The target, the host cell division inhibitor Icd-like protein of Enterobacteriaceae: MAKPQCTQTHPKYQYRFMALDRADRQAKPCKIIVEATSEHEARKVLAPHYILSLSAVLPVQEVSHV

The starting design, a minibinder of 91 residues: GLEFVAVARIEDNEAEIGDFKVKVKFESDNKVIVTVDGKEYVVDKDDDEFDDYGGIFYKDIILEKDGKRYKLVIDVDDDKNIVAFLWRILN

Predicted complex (target, then binder):
Amino acid sequence: MAKPQCTQTHPKYQYRFMALDRADRQAKPCKIIVEATSEHEARKVLAPHYILSLSAVLPVQEVSHV
Amino acid sequence: GLEFVAVARIEDNEAEIGDFKVKVKFESDNKVIVTVDGKEYVVDKDDDEFDDYGGIFYKDIILEKDGKRYKLVIDVDDDKNIVAFLWRILN
């Protein structure tokens, strides 16, 4: 019987960016949060639309109920 | 942690961002010389972070001034638009 723990899971992180719309020169910077396995993966989704600066990286792991 | 200070589009090869004067000069389509308060930094598409989503490249530059540390992020797009983010590094 195959063990499910043999899968190669990649931990996900919450990537927090300050972002500026590339096309709208009047836009104000805004905060964007993306869950991804790497910074490169997070940026790949957003970068065609936003100029990004990374503000924080947090592990995506729910702490048990507090 | 990081505290956001400012963002600026660099439109005339110069900008002030926070307490820093930032100058830029393209050496080639793939290479930008960034000068911050007289110190030169190289942002080179072939050596620095390059994203395969349209030829955009960027670099994090660590700055120190008056005992404080900052992160300057330079983003260069396909149309040679340059944007700078400035963060204060908090510890």
């Amino acid at each position: 019987m195959a063990k499910p723990q043999c899968t190669q899971t990649h931990p996900k992180y919450q990537y927090r960016f300050m972002a500026l719309d590339r096309a709208d020169r009047q836009a104000k910077p805004c905060k964007i949060i993306v869950e991804a396995t790497s910074e490169h993966e997070a940026r790949k989704v957003l970068a065609p639309h936003y100029i990004l600066s990374l503000s924080a990286v947090l592990p995506v792991q729910e702490v048990s109920h507090v | 942690g990081l505290e956001f200070v400012a963002v600026a589009r660099i439109e005339d090869n110069e900008a002030e961002i926070g307490d820093f004067k930032v100058k830029v000069k393209f050496e080639s389509d793939n290479k930008v010389i960034v000068t911050v308060d007289g110190k030169e930094y190289v942002v080179d598409k072939d050596d620095d972070e390059f994203d395969d989503y349209g030829g955009i490249f960027y670099k994090d530059i660590i700055l120190e001034k008056d005992g404080k540390r900052y992160k300057l992020v330079i983003d260069v797009d396909d149309d040679k638009n340059i944007v700078a983010f400035l963060w204060r590094i908090l510890n």

The site had a largely hydrophobic strand surface (target M18, L20 and I51 to S55), loops carrying R22, R25 and P29, and a helical edge presenting H40, R43 and K44. The binder met it mainly with side chains from its own strands. Nothing was measured; all structures and outcomes here were computed predictions. Each round altered the best design so far, called the current lead.

Round 1 made the substitution E11→D in a binder loop, where the glutamate formed a salt bridge with target R25. For binding, the change was predicted to be neutral, and it was not kept. The aspartate made the same bridge, suggesting that either length of acid could reach.

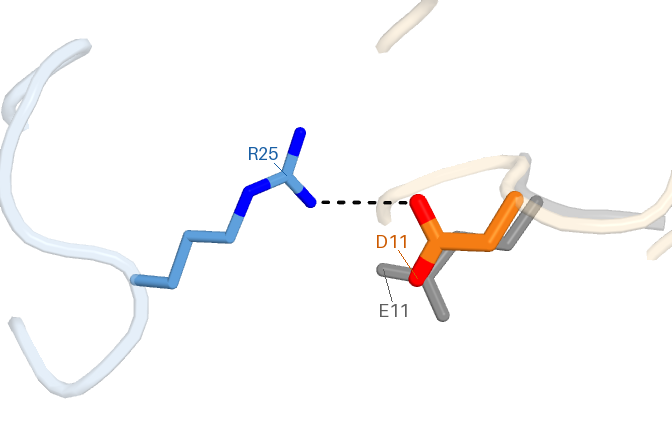
Binder E11→D beside target R25, with the old side chain gray, the new one orange and the target blue. The close-ups each come from a single predicted structure, whose polar contacts are dashed; the text follows the consensus of the predictions, so the two can differ.

Round 2 tried R9→T on the binder's first strand. The arginine hydrogen-bonded to the backbone of target D21 and lay against target R25 despite their like charges. The complex was expected to form as readily, and R9 stayed. Threonine hydrogen-bonded to R25, while binder F4 and F85 lost contact with target M18. Relief of charge repulsion may have offset the lost contacts.

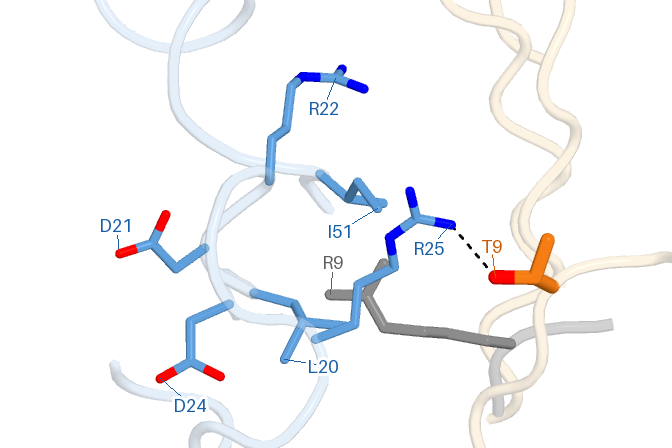
Binder R9→T with target L20, D21 and R25.

Round 3 combined E11→D, D52→E, I56→T and L72→I. Binder E11 paired with target R25, D52 grazed target H40 and K44, I56 rested on target R22, and L72 had no lasting contact. Predicted affinity improved greatly, and this variant became the current lead.

D11 kept its bridge, E52 and T56 only brushed the target, and I72 stayed clear. Elsewhere, binder D51 gained packing and a salt bridge with target R43, and binder R9 reached target L20. Binder Y53 left target R43 and A47, and binder D75 lost its bridge to target R22. The new pairing at R43 may have driven the gain, but no single substitution could be credited.

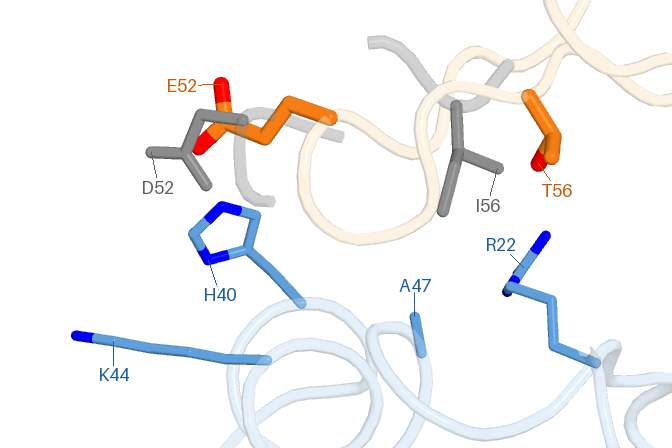
Binder I56→T and D52→E with target R22, H40, K44 and A47.

Round 4 tested Y53→K, replacing a loop tyrosine that hydrogen-bonded to target H40 and leaned on both H40 and K44. The substitution was modelled as detrimental to binding and was dropped. Lysine found no steady partner, and binder D51 let go of target R43. A positive, flexible chain was probably a poor replacement for a ring beside this basic helix.

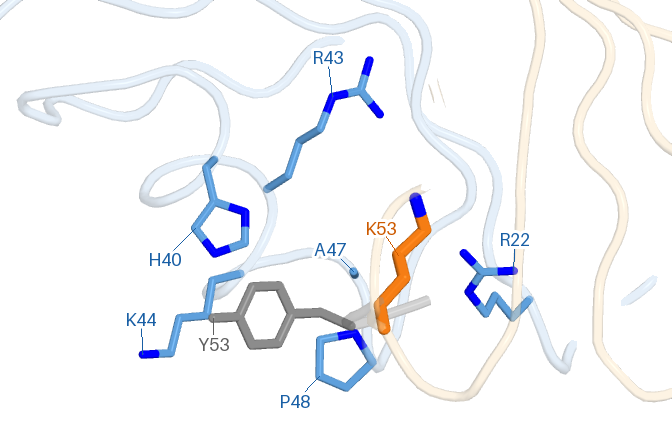
Binder Y53→K with target H40, R43 and K44.

Round 5 made G54→L in the same loop, where glycine lightly touched target R22 and A47. The complex was predicted to form less readily, so G54 remained. Leucine settled against R22, but binder D51 lost its packing with target R43. The loop may have needed the small size or backbone freedom of glycine more than an added contact.

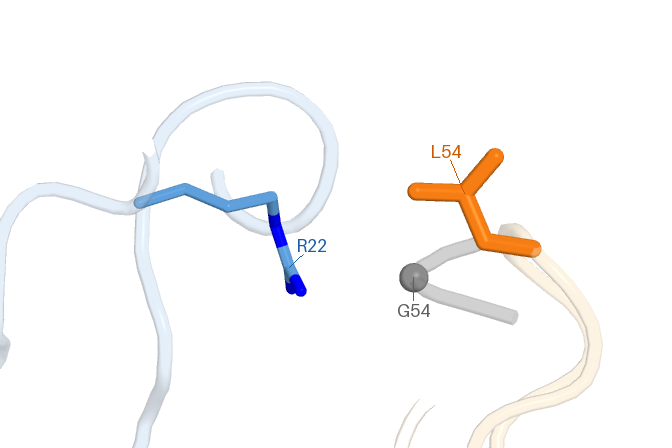
Binder G54→L near target R22, with the old binder laid onto the new pose.

Round 6 brought together F4→L, D51→E, G54→D and N81→T. Binder F4 covered target M18 and P29, D51 bridged to target R43, G54 skirted target R22 and A47, and N81 had no regular partner. Computed affinity declined sharply, and the set was discarded. L4 reached M18 alone, and E51 lost R43 and sat near the like charge of target E39. D54 grazed target P48, while T81 stayed free. Both lost packing and repulsion plausibly contributed, despite a new bridge from binder D77 to target R22.

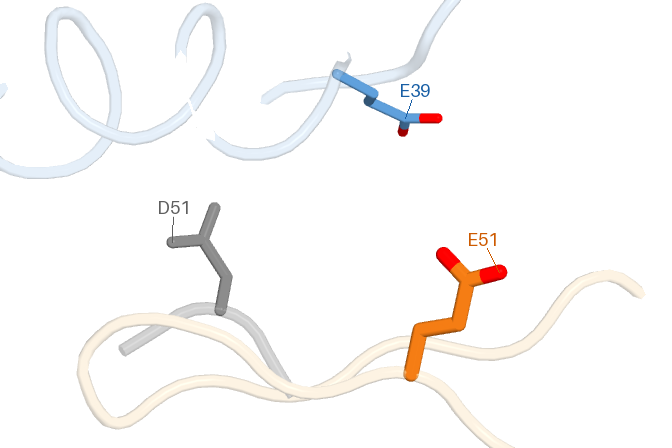
Binder D51→E near target E39, with the old binder laid onto the new pose.

Round 7 made F4→K alone, replacing the ring that lay over target M18 and P29. This was predicted to be highly detrimental to binding, and F4 was retained. The variant could not be placed reliably on the target, so its contacts were unknown. A charged side chain likely suited these two nonpolar partners poorly.

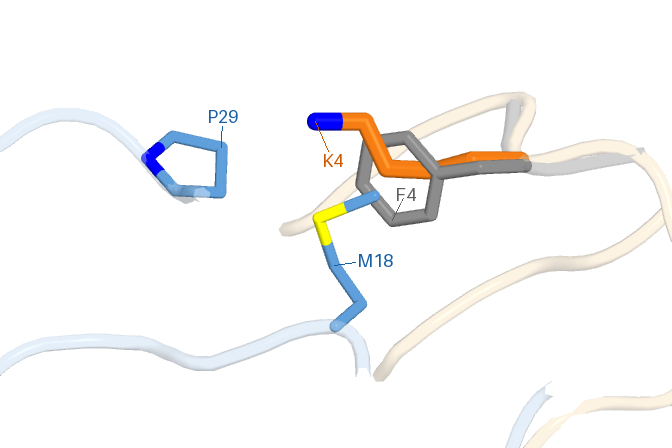
Binder F4→K with target M18 and P29, the variant laid onto the earlier design's pose.

Round 8 combined F4→L, V36→I, G54→K and I62→E. Binder F4 lay on target M18 and P29, G54 bordered target R22 and A47, and V36 and I62 were outside the interface. The complex was expected to form less readily, and the current lead stood. Leucine again missed P29, K54 only brushed R22, and the other two stayed out of contact. Binder V7 lost target L20, and binder D51 lost target R43. These losses could account for the decline, though not say which substitution caused it.

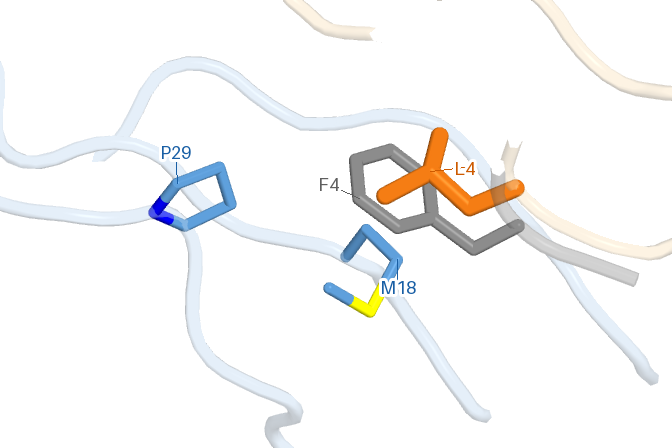
Binder F4→L with target M18 and P29.

Round 9 made F4→L, V43→I, G54→D and V83→T. Binder F4 and G54 had the contacts just described, V43 had no steady one, and V83 sat against target L20 and I51. Predicted affinity fell steeply, and none was kept. L4 held only M18, T83 held only I51, D54 skimmed target P48, and binder D51 again lost its bridge. Thinner hydrophobic cover at two places was a likely contributor, although the effects were not separated.

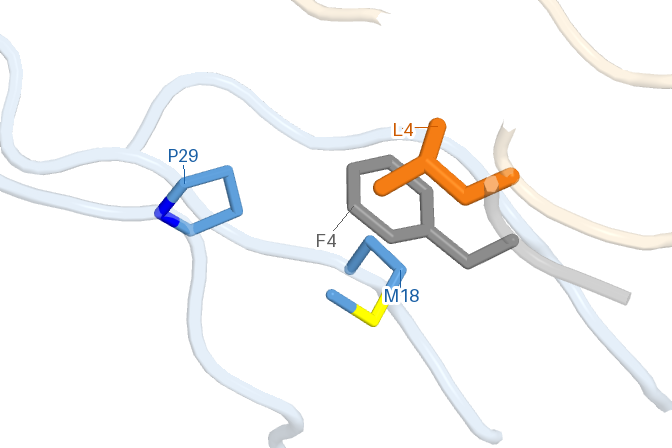
Binder F4→L beside target M18 and P29.

Round 10 tried R9→K, where arginine touched target L20 and R25 and hydrogen-bonded to the backbone of target D21. The change was computed to be detrimental to binding and was rejected. Lysine lost L20 and D21 but remained against R25. It apparently kept the cost of like charges without arginine's compensating contacts, whereas threonine, in an earlier background, had removed the charge as well.

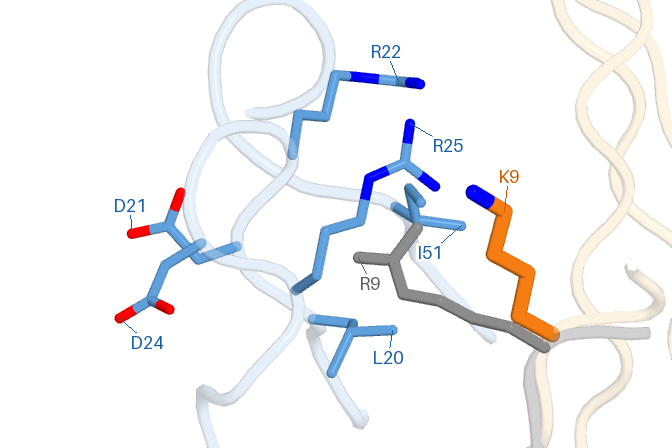
Binder R9→K with target L20, D21 and R25.

Round 11 returned to the ring spanning target M18 and P29 with F4→V. The complex was predicted to form much less readily, and F4 stayed. Valine scarcely reached M18 and missed P29, while binder V7 lost target L20 and binder D51 lost target R43. Hydrophobic character alone seemed insufficient here; the side chain also needed reach.

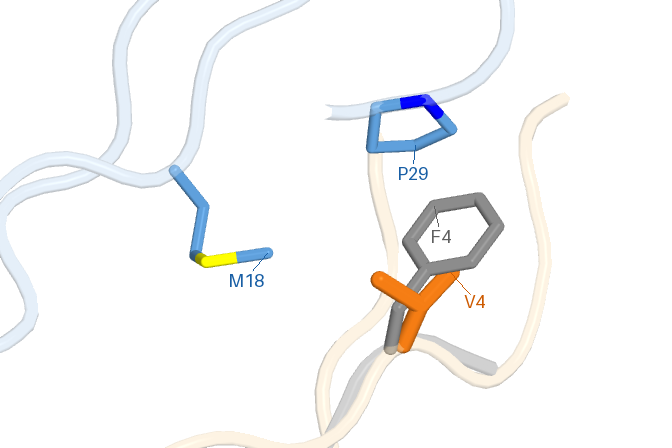
Binder F4→V with target M18 and P29, the old binder laid onto the new pose.

Round 12 made F85→Q on the binder's ninth strand, where the ring contacted target M18, I51, L52 and S53. Modelled affinity declined greatly, and the variant was set aside. No dependable arrangement of the complex emerged. A polar amide probably could not replace a broad nonpolar face at the centre of the site.

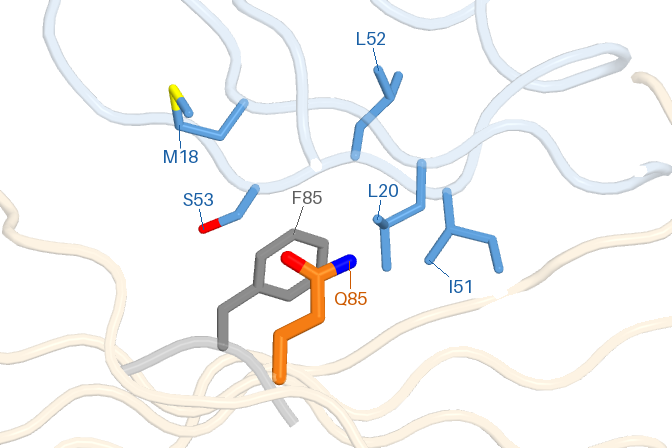
Binder F85→Q with target M18, I51, L52 and S53.

Round 13 tested V7→F, enlarging a first-strand residue that touched target L20 and P29. For binding, this was predicted to be detrimental, so V7 remained. Phenylalanine kept both partners and added target K28, while the hydrogen bond from binder R9 moved from the backbone of target D21 to that of D24. The extra bulk may have disturbed the neighbouring fit, a reminder that added contact need not help.

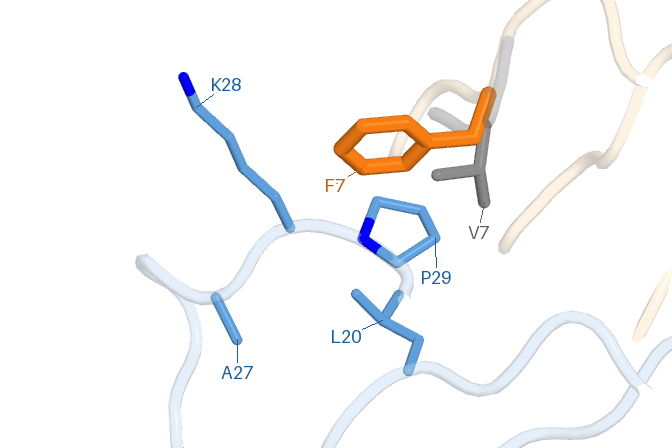
Binder V7→F with target L20, K28 and P29.

Round 14 reversed a charge with E49→K, at a sixth-strand position with no persistent target contact. The complex was expected to form more readily, and the variant became the current lead. Lysine made no persistent contact either, so the interface contacts did not explain the gain.

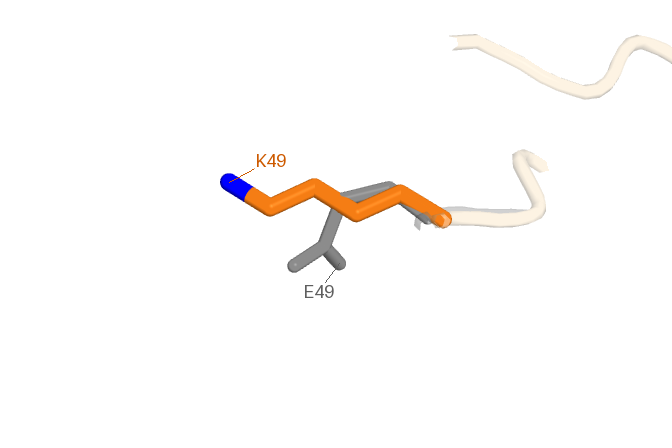
Binder E49→K, with no target residue close enough to be drawn.

Round 15 combined F4→L, R9→N, D51→L and F85→Y. Binder F4 engaged target M18 and P29; R9 met target L20, D21 and R25; D51 paired with target R43; and F85 covered target M18 and I51 to S53. Predicted affinity dropped sharply, and the set was discarded. The binder shifted, placing L4 on target L20 and P29, L51 on target H40 and R43, and Y85 on target L20 and I51. N9 had no partner, and binder V7 and D11 lost theirs. Changing several anchors together probably upset the alignment of the two surfaces.

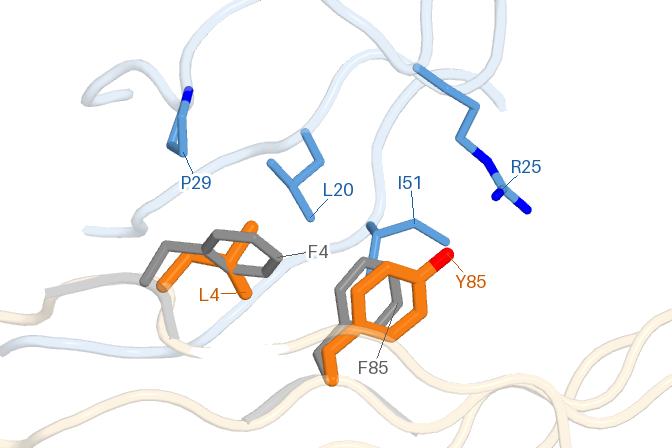
Binder F85→Y and F4→L with target L20, P29 and I51, the old binder laid onto the new pose.

Round 16 made V73→T on the eighth strand, where valine only grazed target S53. The substitution was computed to be beneficial for binding and joined the current lead. Threonine fitted against S53 and hydrogen-bonded to it, and binder K71 gained a hydrogen bond to the backbone of target L54. With nearly the shape of valine, threonine likely gave the serine a polar partner without crowding its neighbours.

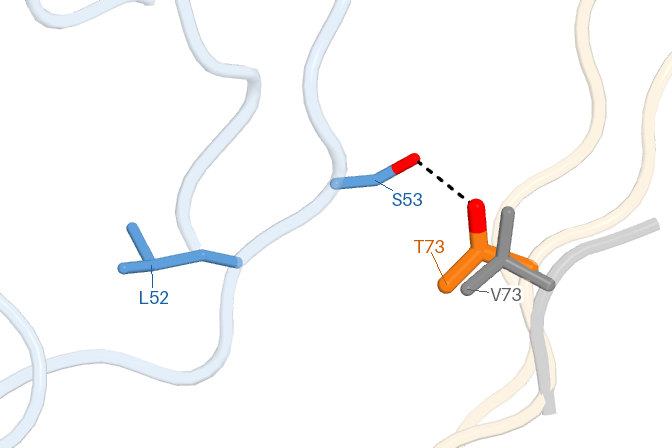
Binder V73→T with target L52 and S53.

Round 17 tried D11→E, restoring the original acid at the salt bridge with target R25. The complex was predicted to form about as readily, and D11 stayed. Glutamate kept the bridge, again suggesting that length mattered little here.

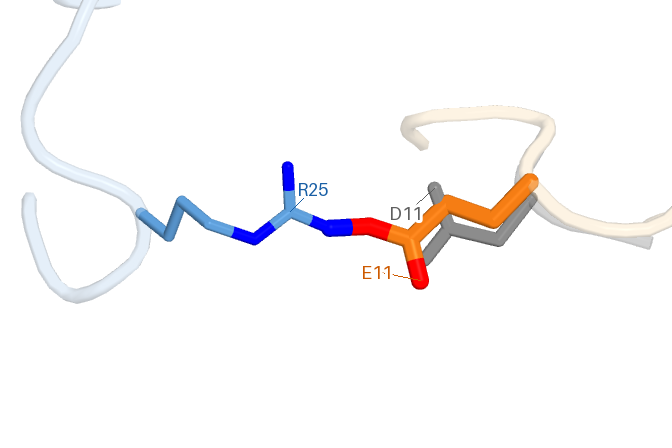
Binder D11→E beside target R25.

Round 18 made Y53→P, Y58→K, D75→W and W87→T. Binder Y53 lay against target H40, K44 and P48, and Y58 hydrogen-bonded to target R43. Binder D75 touched target I51, while W87 covered target M18, S53 and S55 and hydrogen-bonded to S53. Computed affinity declined greatly, and none was kept. The binder's placement became too uncertain to read contacts from. Removing three aromatic side chains was a plausible cause, but their individual shares, and that of the bulky W75, were unknown.

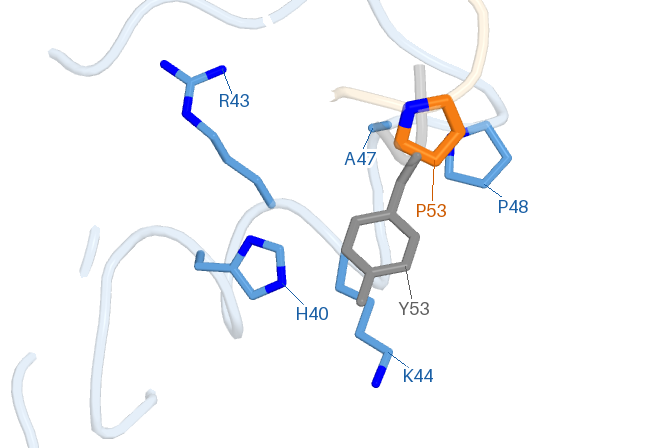
Binder Y53→P with target H40, K44 and P48.

Round 19 combined D51→E, K71→I, V83→F and F85→M. Binder D51 bridged to target R43, K71 bonded to the backbone of target L54, V83 touched target L20 and I51, and F85 covered target M18 and I51 to S53. The set was predicted to be strongly detrimental to binding and was rejected. In a shifted pose, E51 merely brushed target H40 and I71 target L54, while F83 met target R25 and I51, and M85 met target L20, I51 and L52. Binder F4, V7 and R9 each lost a nonpolar partner. New salt bridges from binder D60 and D75 to target R43 and R22, respectively, apparently could not repay the disrupted fit.

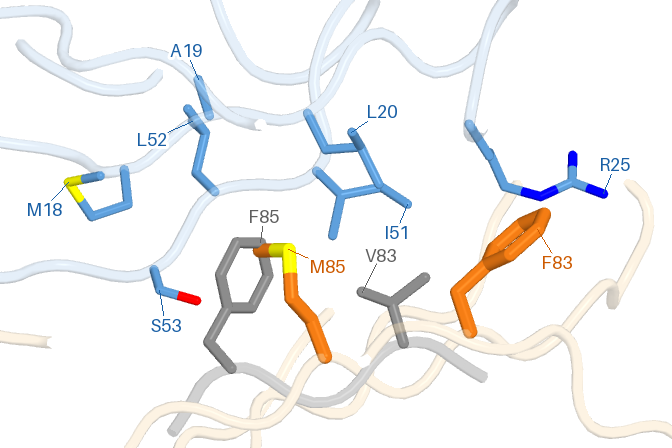
Binder F85→M and V83→F with target L20, R25, I51 and L52, the old binder laid onto the new pose.

The best design was the one from round 16, predicted to bind far better than the start. It carried E11→D, E49→K, D52→E, I56→T, L72→I and V73→T.

Its sequence: GLEFVAVARIDDNEAEIGDFKVKVKFESDNKVIVTVDGKEYVVDKDDDKFDEYGGTFYKDIILEKDGKRYKITIDVDDDKNIVAFLWRILN

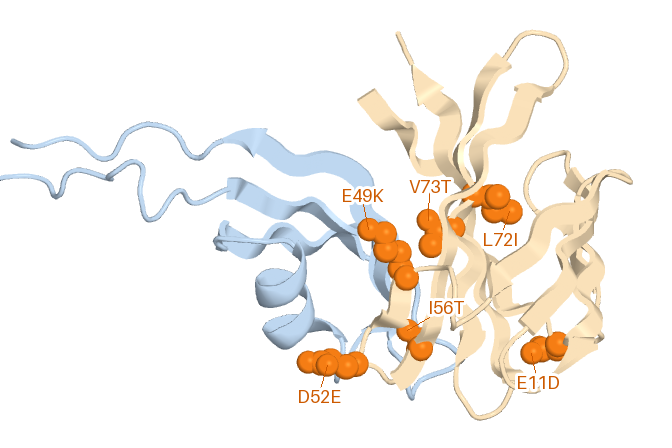
The whole final complex, target pale blue and binder pale orange, with side chains that differ from the start as orange spheres.

Overall, the predictions favored an aromatic core, with binder F4 across target M18 and P29 and binder F85 over target M18 and I51 to S53. Binder W87 and V83 extended this cover, though neither was tested alone, and the compact V7 suited target L20 and P29 better than a ring did. Beside the core, they favored a small hydroxyl side chain at binder position 73 to meet target S53.

At the rim, the favored design met target R43 with binder D51 and Y58, laid binder Y53 against target H40 and K44, and kept glycine at position 54. Either acid at binder position 11 served target R25, arginine or threonine was acceptable at position 9, and lysine at 49 helped for no visible reason. The changes the predictions argued against were a small or charged residue at binder position 4, a polar amide at 85, extra bulk at 7 or 54, and lysine at 9 or 53, next to the target's own positive charges.